Changing a minibinder against an AraC family transcriptional regulator

The target was an AraC family transcriptional regulator, or possibly one domain of it.

Target sequence: MTKIDSNKKIEINLYKDPWDKEMHNFAPGEEDKFMEWFLENANVYTSIEKTFTFEQIYDENIQRNRCFGNSQYLTNKYNHTYAEGFVLYPFNQELLPDHYLIHAFNLENETVLDYTLNKVITPEYLPKEYFGIIIPKEFITHNYNESDTYNKSLILDYWRTIR

Starting binder sequence: SRALRLIEALKKLRAIFMGFNSLSEKKFVKLILEFIKKNGIDPSEVDSEIYRNALNNPTEENIFEFLDELEEIIKKREEEKQ

All structures and binding effects described here were computed rather than measured.

Round 1 applied A15E, I16M, I36M and K38Y to the starting binder, and predicted binding strengthened. In the binder's first helix, Ala15 had packed against target Ile121. The longer, polar Glu15 kept that contact and added hydrogen bonds to target Thr122, including its backbone. Met16 lay against target Tyr89, Phe91 and Leu101, as isoleucine had. In the second helix, Tyr38 kept lysine's contacts and also reached target Leu96, while position 36 stayed off the interface. No single mutation could be credited, and all four entered the baseline.

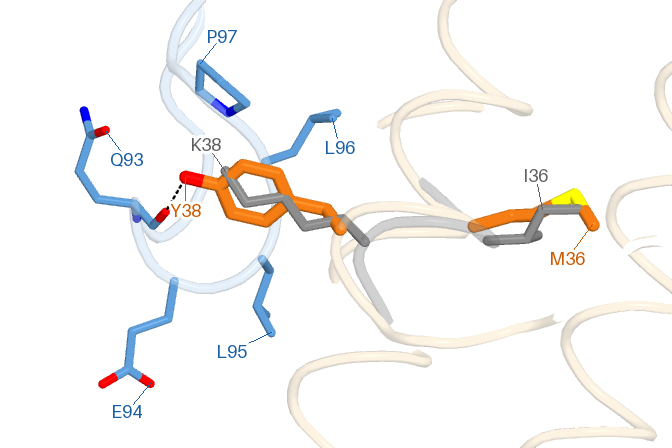
K38Y and I36M with target Gln93 to Pro97, showing old side chains in gray, new ones in orange and target residues in blue. Only one of the repeated predictions is pictured each time, with dashes for its possible hydrogen bonds; the text follows the consensus of the predictions, so the two can differ.

In round 2, incorporating R5K, E15Y, M16V and F17Y left predicted affinity about the same. Binder Lys5 lost arginine's salt bridge to target Glu94. Tyr15 traded the Thr122 hydrogen bonds for packing on target Val120 and Tyr125, Val16 kept methionine's packing partners, and Tyr17 only grazed the target. Gains and losses may have cancelled, and the baseline stood.

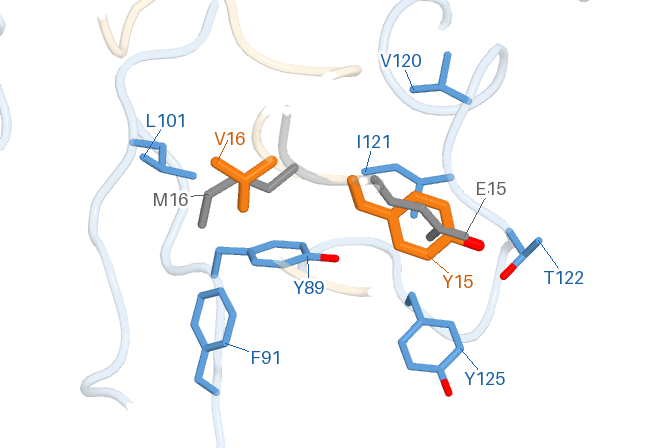
E15Y and M16V with target Tyr89, Phe91, Leu101, Val120, Ile121, Thr122 and Tyr125.

Round 3 swapped in K12F and N39L, and the binder ended up far weaker in the prediction, with no reliable bound arrangement. In the baseline, binder Lys12 lay against target Tyr89, Phe91 and Tyr125 and hydrogen-bonded to the Pro90 backbone, while binder Asn39 bonded to the backbone of target Leu95. Neither replacement side chain can form such bonds, a plausible cause, although the two effects were not separated. Both were dropped.

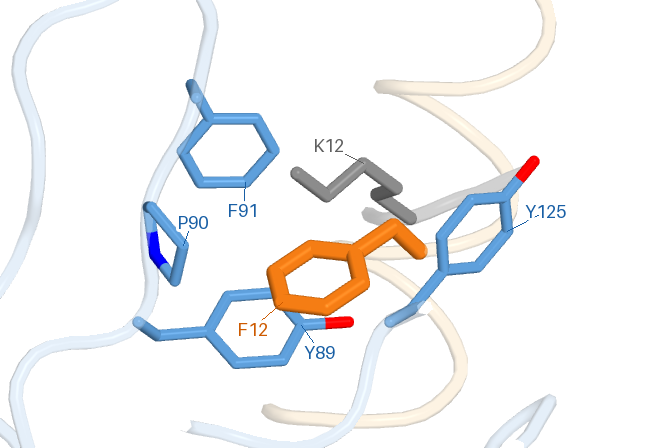
K12F, with the variant laid onto the earlier design's pose, beside target Tyr89, Pro90, Phe91 and Tyr125.

When F20Y was applied in round 4, modelled binding weakened. Phe20, in the loop after the binder's first helix, had nestled among target Val87, Tyr89, Leu101, His103 and Leu117. Tyr20 hydrogen-bonded to His103 but left Val87, Tyr89 and Leu101 for Asn65, Cys67 and Thr116. Binder Glu8 and Lys11 also lost target Tyr125. The added hydroxyl seemed to fit this largely hydrophobic pocket poorly, so phenylalanine stayed.

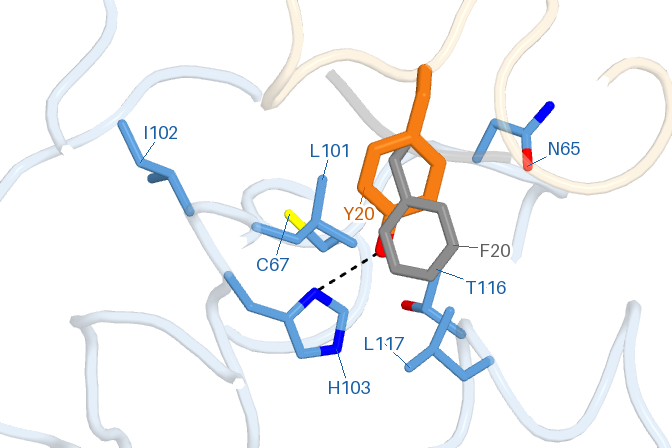
F20Y, with the old binder laid onto the new pose, near target Asn65, Cys67, Leu101, His103, Thr116 and Leu117.

Incorporating K12D, M16T, F17H and F20L in round 5 sharply reduced predicted affinity, and no dependable pose emerged. The set reversed the charge at binder position 12 and shrank the side chains at 16 and 20, all three of which had packed on target Tyr89. Phe17 had made no steady contact. Disturbing so much of one patch probably explained the loss, and the set was discarded.

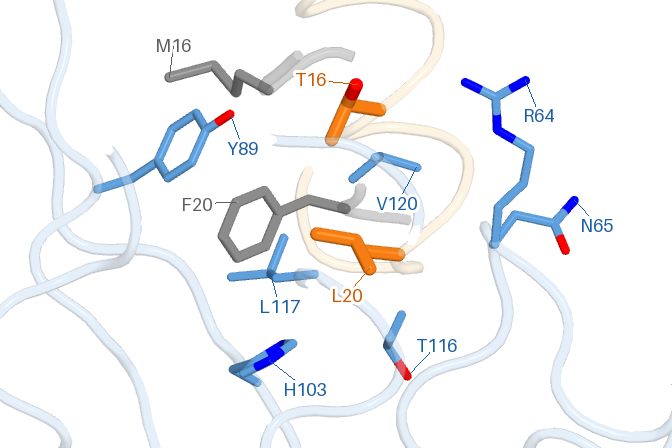
F20L and M16T with target Arg64, Asn65, Tyr89, His103, Thr116, Leu117 and Val120.

With L13N and F20H swapped in for round 6, the binder was predicted to be far weaker and could not be placed with confidence. Binder Leu13 had rested on target Phe91 and Leu96, and Phe20 had filled its pocket. Both mutations put polar groups against greasy surfaces, which likely made burial costly. Neither was kept.

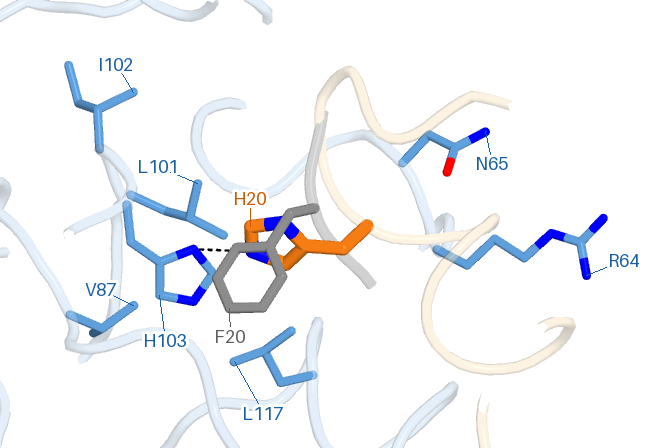
F20H with target Arg64, Asn65, Val87, Leu101, Ile102, His103 and Leu117.

When round 7 applied E8N, L13F, E15D and S22R, computed binding weakened greatly, again without a trustworthy pose. Shorter side chains replaced binder Glu8, which had touched target Tyr125, and Glu15, which had bonded to Thr122. Bulkier ones replaced Leu13 and the loop's Ser22, which had bonded to the backbone of target Ile102. Lost reach or crowding could each have contributed, and the baseline was retained.

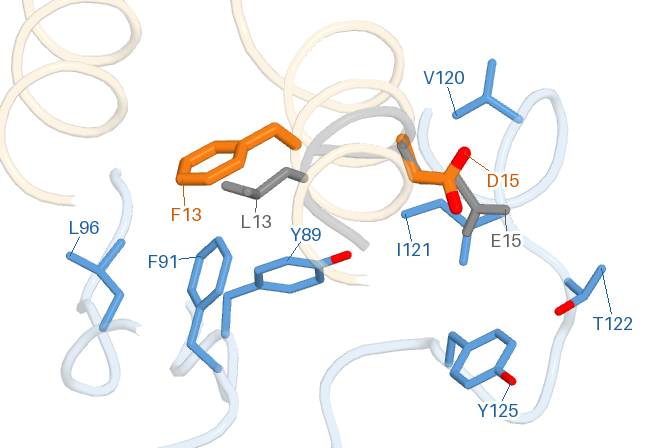
E15D and L13F with target Tyr89, Phe91, Leu96, Val120, Ile121, Thr122 and Tyr125.

Incorporating A9V in round 8 boosted predicted affinity. Ala9, in the binder's first helix, had only brushed target Phe91 and Leu95, whereas Val9 packed against Leu95 and Leu96. Its extra methyl groups apparently filled a gap beside these hydrophobic loop residues. This isolated mutation joined the baseline.

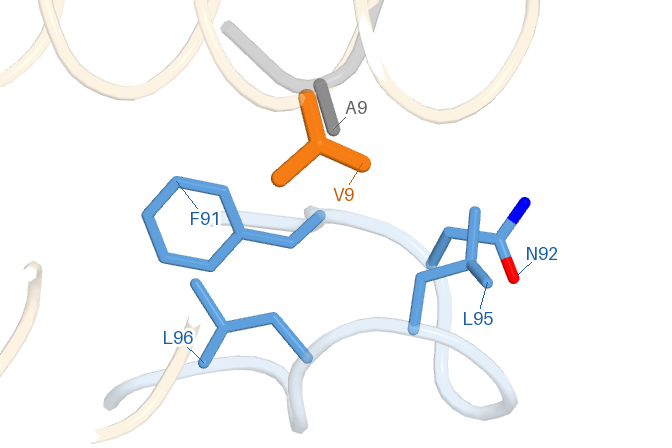
A9V with target Phe91, Asn92, Leu95 and Leu96.

Round 9 swapped in R2L, and the binder was expected to bind much like the baseline. Near the binder's N-terminus, arginine and leucine alike only skimmed target Leu95, though binder Arg5 now packed against it. Position 2 was probably too peripheral for added hydrophobicity to help, and Arg2 stayed.

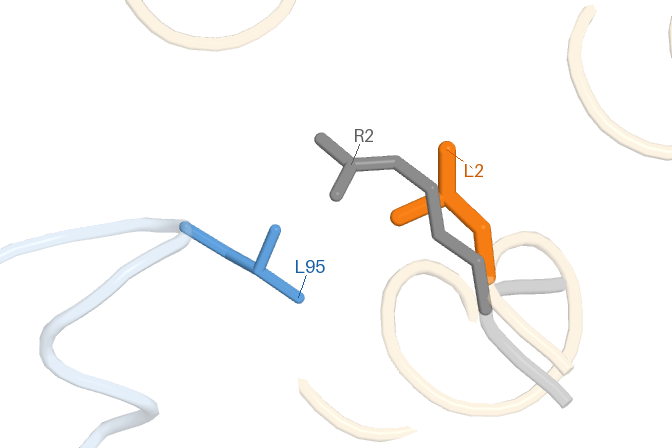
R2L with target Leu95.

When R5A and G19A were applied in round 10, predicted binding strengthened. Gly19, at the end of the binder's first helix, had made only glancing contacts, while Ala19 packed on target Val120 and Ile121. Binder Met16 also gained a backbone hydrogen bond to target Tyr89, and Ala5 gave up the salt bridge to Glu94. Alanine favors helices more than glycine does, so position 19 may have supplied both packing and stability, but it was not tested alone. Both mutations entered the baseline.

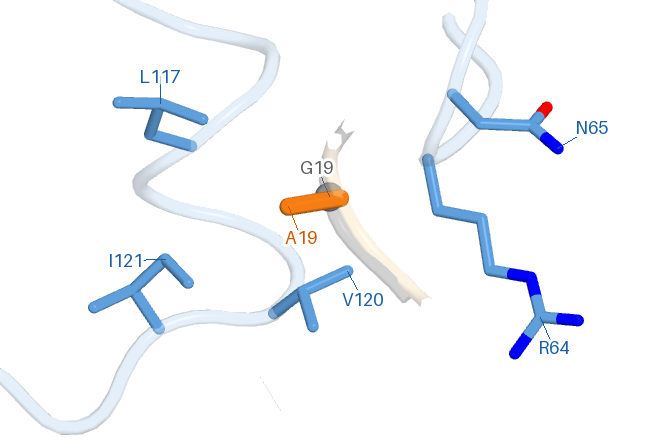
G19A with target Arg64, Asn65, Leu117, Val120 and Ile121.

Incorporating F20S in round 11 reduced predicted affinity steeply. Binder Ser20 lost all of phenylalanine's pocket packing and merely grazed target Asn65 and Ile102. New hydrogen bonds elsewhere, from binder Asn21 to target Asn65 and binder Glu34 to target His99, evidently could not offset the emptied pocket. The mutation was dropped.

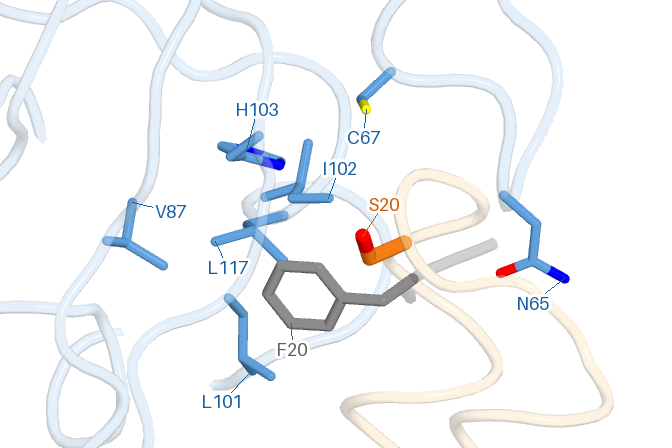
F20S with target Asn65, Cys67, Val87, Leu101, Ile102, His103 and Leu117.

Swapping in F20L alone in round 12 gave a far weaker binder in the model. Binder Leu20 still touched target Leu101, His103 and Leu117 but no longer reached Val87 or Tyr89. Hydrophobicity alone thus appeared insufficient. Since tyrosine had cost less than leucine or serine, the pocket seemed to want a full aromatic ring, preferably without a polar group. Phe20 remained.

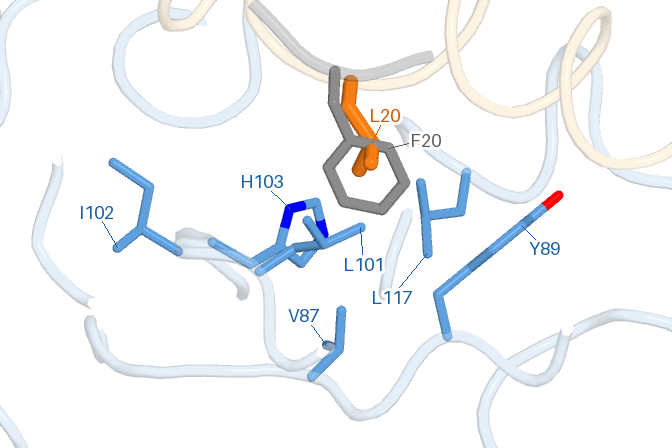
F20L with target Val87, Tyr89, Leu101, Ile102, His103 and Leu117.

When round 13 applied R2N, E15D, F20L and S22G, modelled binding weakened markedly. Binder Asp15 lost the Thr122 hydrogen bonds and packed only on target Val120, Gly22 lost its hold on target Ile102, and Asn2 made no lasting contact. Leu20 again missed Val87 and Tyr89. Because F20L had caused a large loss by itself, the cost of the others was unclear. None was carried forward.

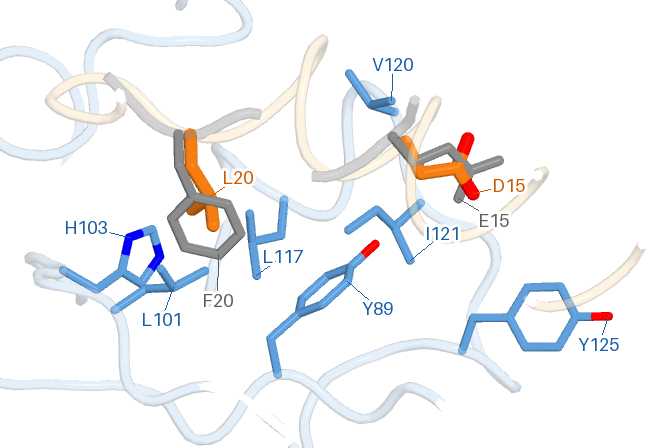
F20L and E15D with target Tyr89, Leu101, His103, Leu117, Val120, Ile121 and Tyr125.

Incorporating E15R, M16Q, L31F and E60Q in round 14 reduced predicted affinity. Binder Arg15 kept target Tyr125 but lost Ile121 and Thr122, while Gln16 retained its packing and bonded to target His99. Phe31, in the second helix, exchanged target Phe91 and Leu96 for Leu101. In the fourth helix, neutral Gln60 lost the salt bridge to target Arg64. The losses presumably outweighed the gains, and the baseline stood.

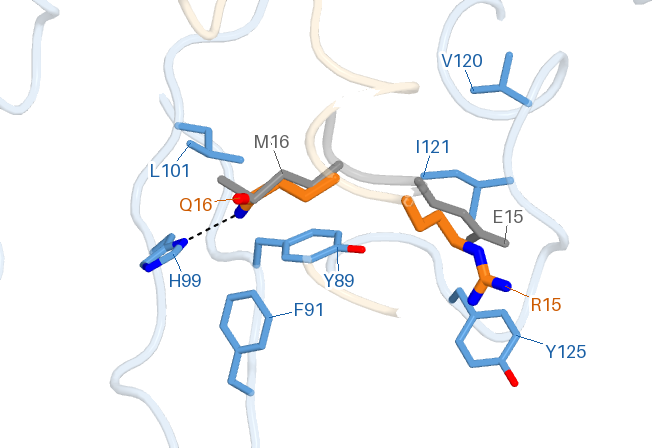
M16Q and E15R with target Tyr89, Phe91, His99, Leu101, Val120, Ile121 and Tyr125.

With E79R swapped in for round 15, computed binding stayed about level. Neither side chain at this position in the binder's fourth helix made steady contact with the target, which probably explained why reversing the charge mattered little. Glu79 stayed.

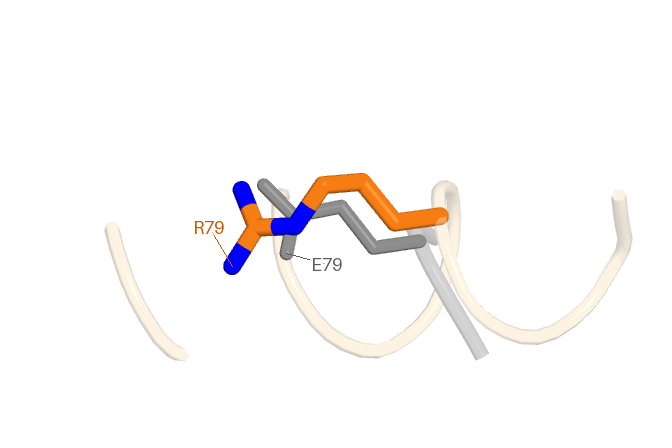
E79R, with no target residue close enough to be drawn.

When N21E and L31I were applied in round 16, predicted binding persisted essentially unchanged. In the binder's loop, Glu21 reached beyond target Asn65 to Arg66, Cys67 and Phe68, hydrogen-bonding to the backbone of Cys67 and Phe68. Meanwhile, binder Ile31 kept target His99 but lost Phe91 and Leu96. The effects may have offset each other, and neither mutation was adopted.

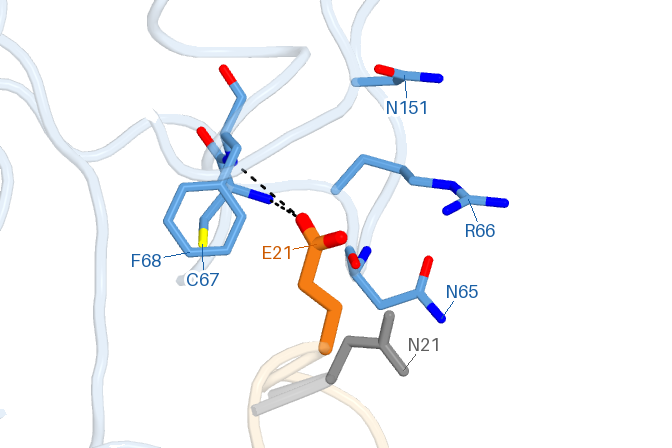
N21E with target Asn65, Arg66, Cys67, Phe68 and Asn151.

The best design was therefore the baseline from round 10, carrying R5A, A9V, A15E, I16M, G19A, I36M and K38Y. It had a confidently modelled interface and was predicted to bind far better than the starting binder.

Final binder sequence: SRALALIEVLKKLREMFMAFNSLSEKKFVKLILEFMKYNGIDPSEVDSEIYRNALNNPTEENIFEFLDELEEIIKKREEEKQ

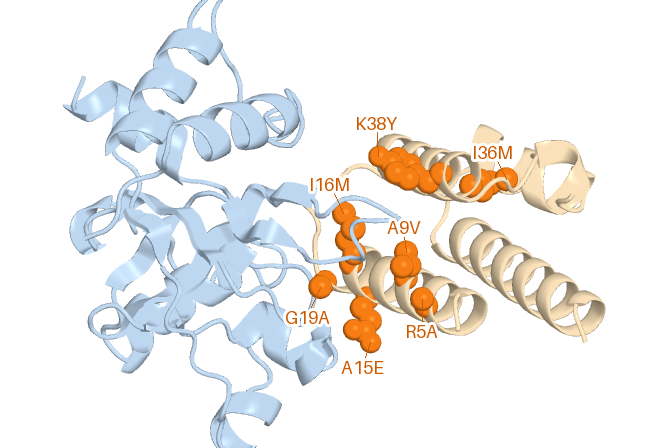
The final complex, with the target in pale blue, the binder in pale orange and side chains that differ from the start as orange spheres.

Against this target, the predictions most clearly favored phenylalanine at binder position 20, in the pocket formed by target Val87, Tyr89, Leu101, His103 and Leu117. They also favored valine over alanine at 9, beside target Leu95 and Leu96. Evidence from combined mutations supported alanine at 19 against target Val120 and Ile121, and leucine at 13 and methionine at 16 against target Phe91. Binder Leu31 and Tyr38 extended this hydrophobic face.

Around that core, the favored design used long or polar side chains: binder Lys12 across the target's aromatic residues, Glu15 at Thr122, Ser22 and Asn39 at the target backbone, and Glu60 opposite Arg64. None of these was tested alone. Changes at binder positions 2 and 79 offered little, and the salt bridge from position 5 appeared dispensable. The predictions argued for avoiding smaller or more polar residues at 20, and for caution in replacing Lys12 or Leu13, since every variant that did so lost its reliable pose.